# Single-residue edits to a nanobody against D-aminoacyl-tRNA deacylase

The target was D-aminoacyl-tRNA deacylase.

Target sequence: MKLVVQRVTDASVTVDGAVAGRIGPGIMALVGVTHEDTEEDAAYLADKIVNLRIFDDESGKMNLSLLDTGGEILSVSQFTLYGETKKGRRPNFMNAAKPDQALLLYEKWNELLREKGVKVETGIFGAMMDVQLTNSGPVTLIMDSKQ

Starting nanobody, numbered sequentially along the chain: EVQLQASGGGLVQAGGSLRLSCAASGRTDSILFMAWFRQAPGKEREFVTAINWKAGSTSYTDSVKGRFTISRDNAKNTVYLEMNSLKPEDTAVYYCATSEKPRSSLRFRLEDFDYWGQGTQVTVSS

Structure prediction before any mutation:
């Protein structure tokens, strides 16, 4: 399971001209699922993301987690994180899990985050989505449960 | 619909100690932060300290660091302010407040808080 994590002051996702999910200060997370992922991969990354020290303390140092600041997560399913670009001009998505498996683990990931006390907003799985955000920093991280 | 009841103020000599309490009632499940502010005579209300209600992380203004400690009792919906080594400059009405707002940092201002208590007087004599 692979994440692209961005620290945001705000983020939203729009589907067919309507806002499907919106957050204030927190994290926008793109979530990719591969064939061999299990609930263990989702649990590992859910614990890591909420405790990741990327928010500023009163001294302006990145010593605080999402939980410390009461921040929110915008969770967006993104199979293209498993896109291979090494051969040819067209990306290859063979390492991305099939939609049914991807949805199952994506929803488990969201559930695990909510169980940790985080407000989770989402897009619509499988829809064409427009994501808008303000990356604060900027701060962008790639997290992979297989590494 | 959060009601806040602050108590524990009084008169104390410089170098002394006081403990303030702030009990929350009503719709308390949405509280993210509880804080203390103070207002000295002729001055604007200023931030003193805050605590994240769930995570327990704290923030302090520089003038009280090492002398004041904020703590919480979630079972009683109460926050405490332990004030040690009190100075005449600490003389003020102390207000407790709550916020439901997520933060980018733990630097707080008046407008960050949604509900306020009536305050409790602290007087530090020299």
């Amino acid at each position: 399971m692979k994440l692209v994590v961005q620290r945001v002051t705000d983020a939203s996702v729009t589907v067919d001209g309507a806002v499907a999910g919106r957050i204030g200060p927190g994290i926008m997370a793109l979530v990719g699922v591969t064939h061999e992922d299990t609930e263990e991969d989702a649990a590992y990354l859910a614990d890591k993301i909420v405790n990741l020290r990327i928010f500023d303390d009163e001294s302006g140092k990145m010593n605080l987690s999402l939980l410390d600041t009461g921040g929110e997560i915008l969770s967006v399913s993104q199979f293209t994180l498993y896109g291979e670009t090494k051969k040819g001009r067209r990306p290859n998505f063979m390492n991305a899990a099939k939609p049914d498996q991807a949805l199952l683990l994506y929803e488990k990931w969201n559930e695990l985050l909510r169980e940790k006390g985080v407000k989770v907003e989402t897009g619509i799985f499988g829809a064409m989505m427009d994501v808008q955000l303000t990356n604060s920093g900027p701060v962008t991280l790639i997290m992979d449960s297989k590494q | 619909e959060v009601q806040l009841q602050a108590s524990g103020g009084g008169l104390v000599q410089a170098g002394g100690s006081l403990r303030l309490s702030c009990a929350a009632s009503g719709r308390t499940d949405s509280i993210l932060f509880m804080a203390w502010f103070r207002q000295a005579p002729g001055k604007e209300r200023e931030f003193v300290t805050a605590i994240n209600w769930k995570a327990g992380s704290t923030s302090y203004t520089d003038s009280v660091k090492g002398r004041f400690t904020i703590s919480r009792d979630n079972a009683k919906n109460t926050v405490y302010l332990e004030m040690n080594s009190l100075k005449p400059e600490d003389t003020a009405v102390y207000y407790c407040a709550t916020s439901e707002k997520p933060r980018s940092s733990l630097r707080f201002r008046l407008e960050d808080f949604d509900y306020w208590g009536q305050g409790t007087q602290v007087t530090v004599s020299s």

All structures and binding outcomes below were predicted computationally, and none was measured.

## 1. F33L

The first candidate replaced F33 in the binder's CDR1, whose ring rested against target T69, with leucine. The predicted outcome was a large loss of binding. The variant could not be placed reliably on the target, so its contacts were unknown. Leucine is hydrophobic but smaller and lacks a flat face, which may have left T69 poorly covered. The starting design remained the parent sequence.

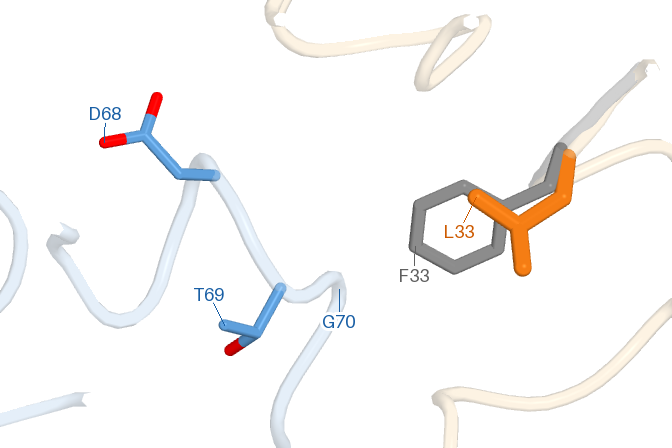
F33L laid onto the earlier design's pose near target D68, T69 and G70, with the old side chain in gray, the new one in orange and target residues in blue. Throughout, dashed lines are the polar contacts of just the one model drawn; a bond that most other predictions lack is treated as absent in the text.

## 2. S57R

Binder S57, in CDR2, lay against target D68 and hydrogen-bonded to its backbone. With S57R, the computed verdict was an improved binder. The arginine gave up that hydrogen bond but formed a salt bridge with D68 and contacted both it and target L64. A longer, positive side chain probably suited this acidic spot, despite coming close to the like charge of target R53. S57R was carried forward.

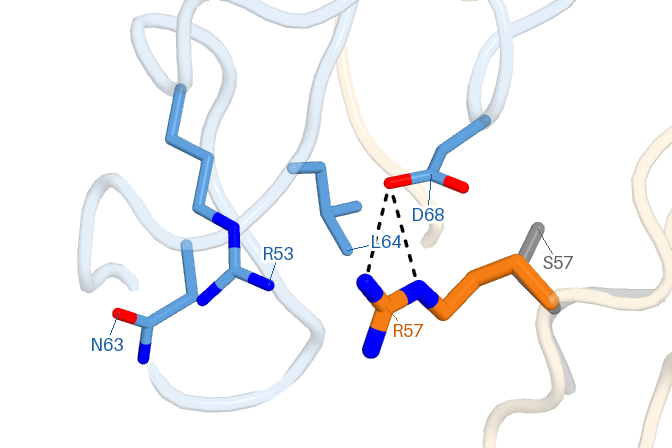
S57R with target R53, N63, L64 and D68.

## 3. S105N

Binder S105, in CDR3, made only glancing contact with target D56. For predicted binding, S105N was beneficial. The asparagine brushed D56 and also target T69, but these marginal contacts did not explain the gain. The edit joined S57R in the parent sequence.

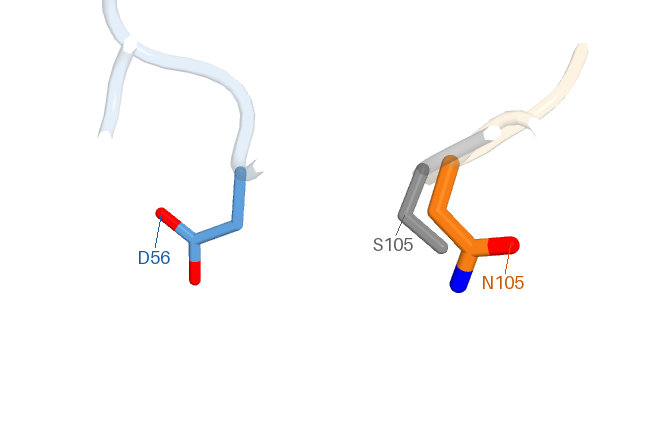
S105N beside target D56.

## 4. R57E

This edit reversed the charge of binder R57, which contacted target L64 and paired with target D68. Placed in the parent sequence, it shifted modelled binding very unfavorably. Glutamate still lay against both residues, but now held a negative charge beside D68. Since those contacts survived, repulsion in place of attraction was the likely cause. R57 was retained.

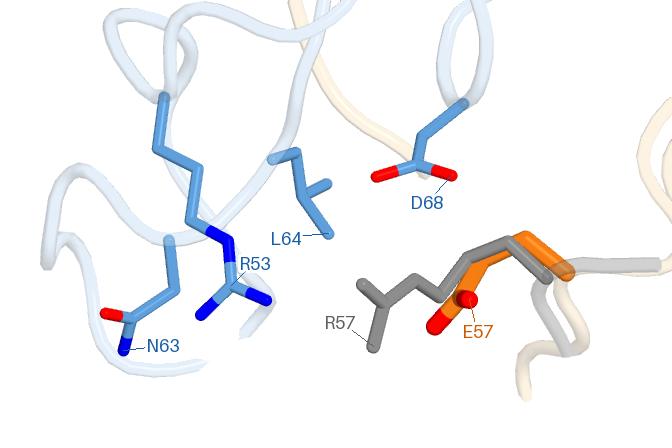
R57E with target R53, N63, L64 and D68.

## 5. S59Y

Binder S59, in CDR2, had no consistent contact with the target. The computed outcome of S59Y was a severe loss of binding, and no dependable binding arrangement emerged. There was no lost serine contact to account for this. The bulky ring may have crowded the interface or neighboring binder residues. The edit was discarded.

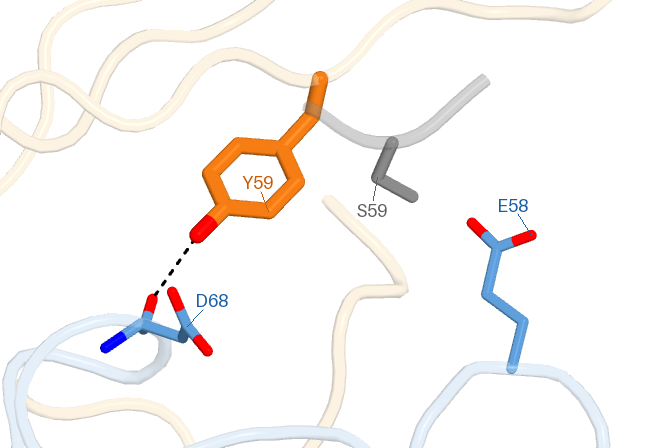
S59Y near target E58 and D68.

## 6. F33L

Leucine was tried again at binder F33, which still rested on target T69, now in a parent sequence carrying S57R+S105N. The predicted verdict was a strongly impaired binder. Its position on the target was again uncertain, suggesting that the gains elsewhere could not compensate for the missing ring. F33 was kept.

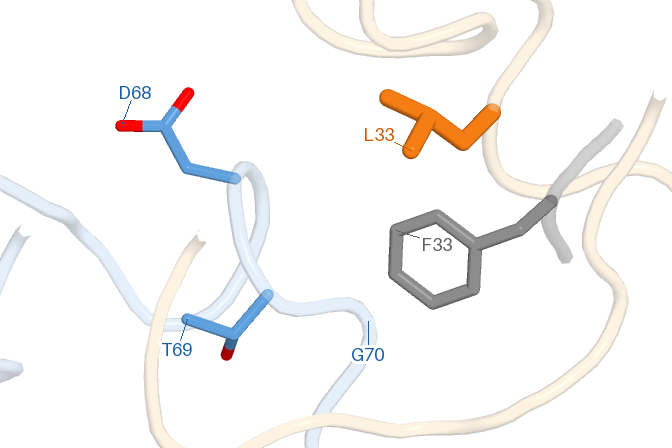
F33L near target D68, T69 and G70.

## 7. S104L

Binder S104, in CDR3, grazed target T9, P25, F55, D56 and T69. As far as modelled binding went, S104L was beneficial. Leucine settled against target R7, T9, P25 and F55, replacing scattered light touches with firmer contact. The proline and phenylalanine rings, the threonine methyl and the aliphatic stem of arginine can together offer a nonpolar surface, which a larger hydrophobic side chain probably covered better than serine. S104L entered the parent sequence.

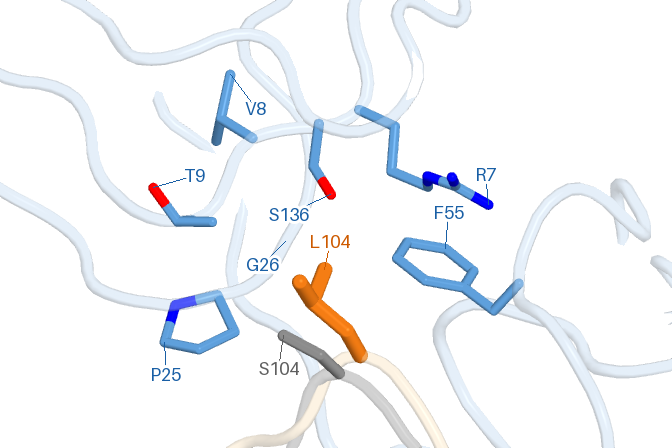
S104L with target R7, V8, T9, P25, G26, F55 and S136.

## 8. R103K

Binder R103, in CDR3, hydrogen-bonded through its main chain to target T69, including a backbone-to-backbone bond. R103K left predicted binding about where it was. Lysine preserved the same bonds, suggesting that another long, positive residue could support this loop geometry without arginine's guanidinium group. The parent sequence kept R103.

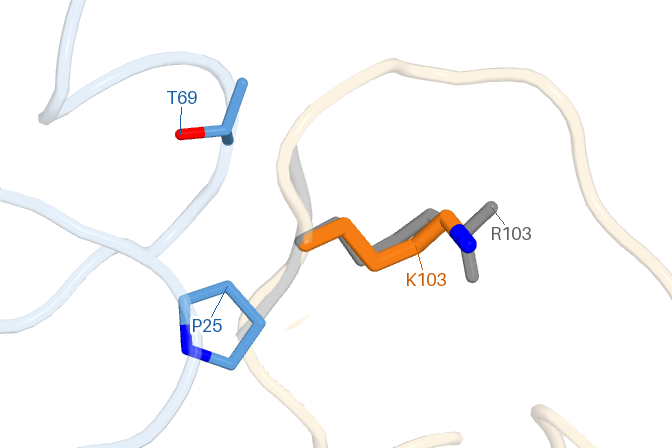
R103K near target P25 and T69.

## 9. F33W

This candidate enlarged the ring of binder F33, which contacted target T69. The predicted outcome was a loss of binding, though less severe than with leucine. Tryptophan touched target D68 as well as T69, and binder S59 gained a hydrogen bond to target E58. Meanwhile, binder R107 lost its contact with E58, and binder R57 no longer sat close to target R53. These changes suggested that the larger ring had nudged the interface into a poorer fit despite the added contacts. The edit was not adopted.

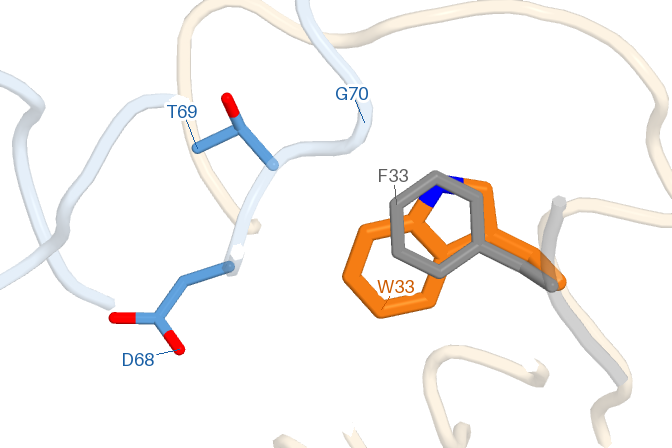
F33W near target D68, T69 and G70.

## 10. R103P

Proline replaced binder R103, whose main chain was hydrogen-bonded to target T69. The computed verdict was a greatly impaired binder, for which no trustworthy complex was obtained. Proline removes the backbone NH, restricts the loop's shape and lacks the long, positive side chain. Any of these could have disturbed the pairing with T69. R103 stayed in place.

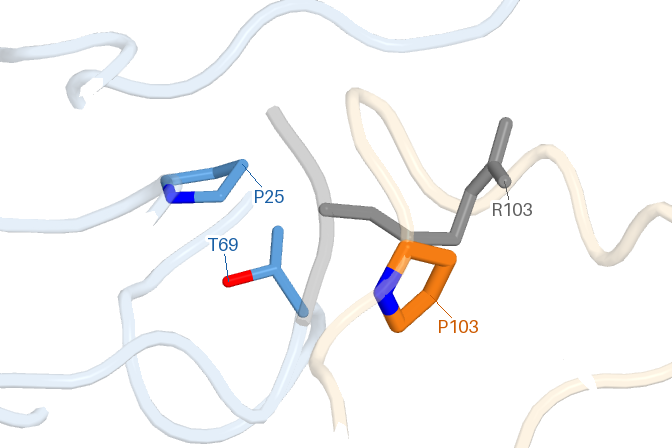
R103P near target P25 and T69.

## 11. F33R

Here the binder's F33 ring, lying on target T69, was exchanged for arginine. For predicted binding, the edit was highly detrimental, and the variant's placement was unresolved. A flexible, charged side chain was presumably a poor substitute for a compact aromatic face. Together with the leucine and tryptophan results, this suggested that both ring character and size mattered. The parent sequence was unchanged.

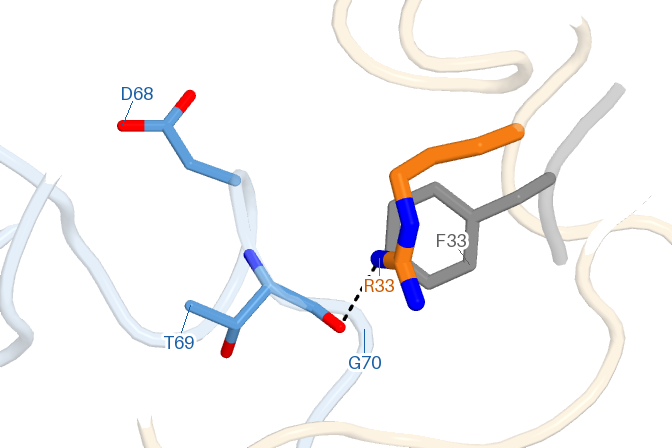
F33R near target D68, T69 and G70.

## 12. R57K

Binder R57 contacted target L64, formed a salt bridge with target D68 and lay near target R53. In the parent sequence, R57K left modelled binding essentially unchanged. Lysine kept the contacts with L64 and D68, but showed neither the salt bridge nor the close approach to R53. Losing an attraction and a repulsion together may have balanced out. Across the variants at this position, a long, positive side chain seemed to matter more than one specific salt bridge. R57 was kept.

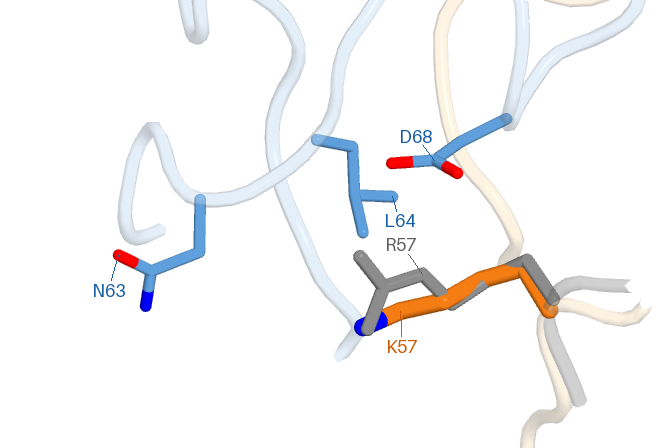
R57K with target N63, L64 and D68.

## 13. L104M

Binder L104 sat against target R7, T9, P25 and F55. The predicted outcome of L104M was a gain in binding. Methionine held all four contacts and added target V8. Its unbranched, flexible chain probably followed this surface more closely than leucine could while remaining hydrophobic. L104M was carried forward.

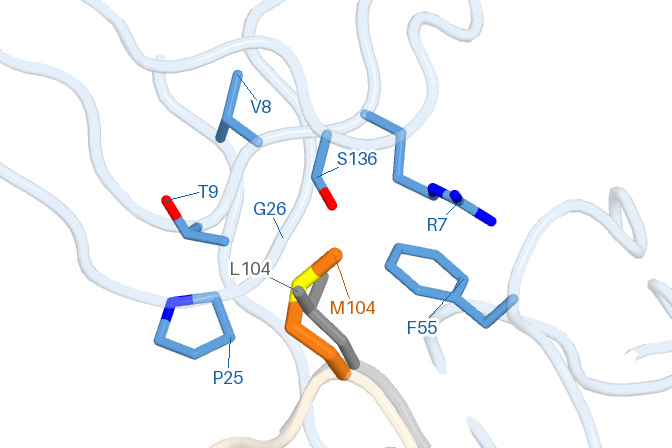
L104M with target R7, V8, T9, P25, G26, F55 and S136.

## 14. R103L

This candidate put leucine at binder R103, the residue whose backbone paired with target T69. The computed verdict was a severely impaired binder, with no reliable position on the target. Unlike proline, leucine keeps the backbone NH, so having the right main-chain groups was apparently insufficient. Only arginine and lysine were tolerated among the residues tried, pointing to a role for side-chain length or positive charge that the contacts did not reveal. The edit was rejected.

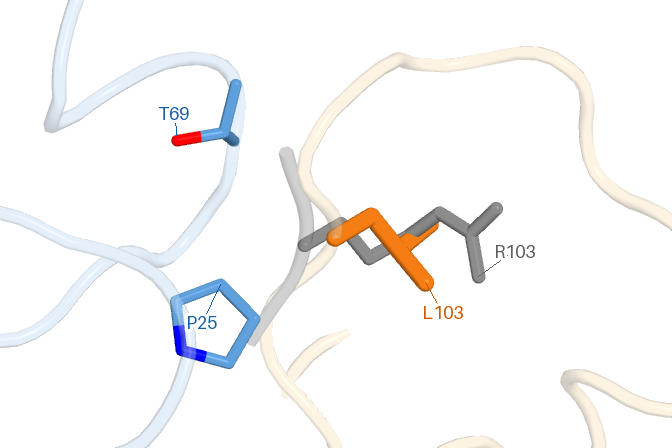
R103L near target P25 and T69.

## 15. N52Y

Binder N52, in CDR2, hydrogen-bonded to the backbone of target L67 and D68. For modelled binding, N52Y was strongly detrimental. Tyrosine lay against target L67, D68 and G70 but made neither hydrogen bond. Elsewhere, binder R103 gained contact with target T69, and binder R107 gained a hydrogen bond to the backbone of target E58. Binder K65 lost its salt bridge with E58, and binder R57 was no longer near target R53. The ring probably shifted the interface while failing to replace the small amide's polar bonds. N52 was retained.

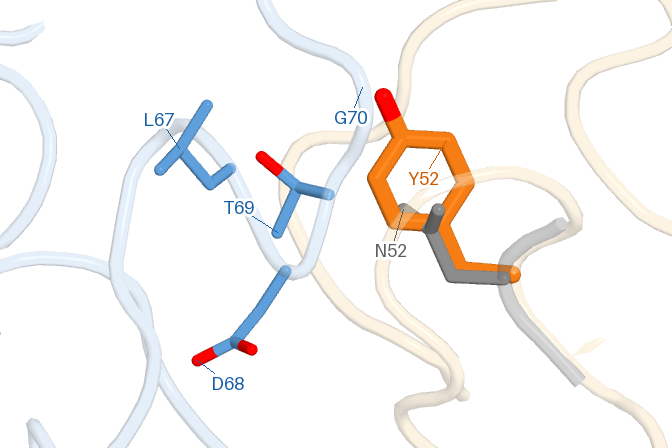
N52Y with target L67, D68, T69 and G70.

## Final design and what the target favors

The best design was candidate 13, which differed from the start by S57R+S104M+S105N. It was predicted to bind far better than the starting nanobody, with a confidently modelled interface.

Final sequence: EVQLQASGGGLVQAGGSLRLSCAASGRTDSILFMAWFRQAPGKEREFVTAINWKAGRTSYTDSVKGRFTISRDNAKNTVYLEMNSLKPEDTAVYYCATSEKPRMNLRFRLEDFDYWGQGTQVTVSS

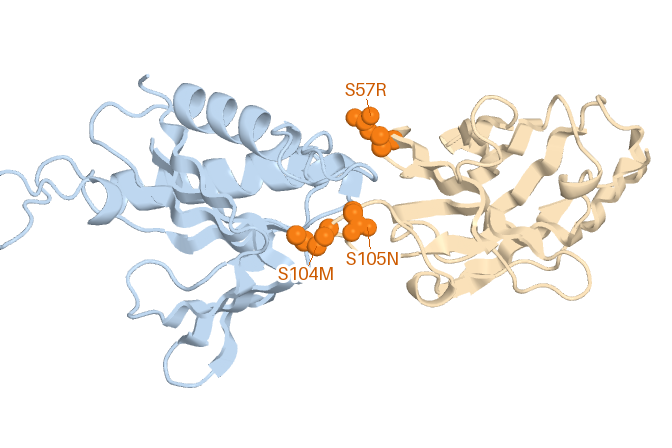
The final complex, with the target in pale blue, the binder in pale orange and side chains that differ from the start as orange spheres.

The predictions favored a binder that engaged the target's helical L67–T69 segment from all three CDRs. Phenylalanine was preferred at binder position 33 against T69, and asparagine at 52 for bonding to the L67 and D68 backbone. Position 57, beside target L64 and D68, suited arginine or lysine. So did position 103, whose main chain paired with T69.

On the target surface formed by R7, V8, T9, P25 and F55, the predictions favored a hydrophobic side chain at binder position 104, with methionine ahead of leucine and leucine ahead of serine. Asparagine was preferred to serine at 105, without a clear structural reason. Further contacts were present but were not tested by edits: binder A55 with target L67, P102 with target E72, L106 with target L64, framework K65 with target E58, and R107 with target D57 and E58.

The predictions argued against a negative charge at binder position 57, proline or leucine at 103, tyrosine at 52 or 59, and leucine, arginine or tryptophan at 33. Added bulk was favored at 57 and 104, but not where it appeared to disturb an existing fit or cost hydrogen bonds to the L67–D68 backbone without a compensating gain.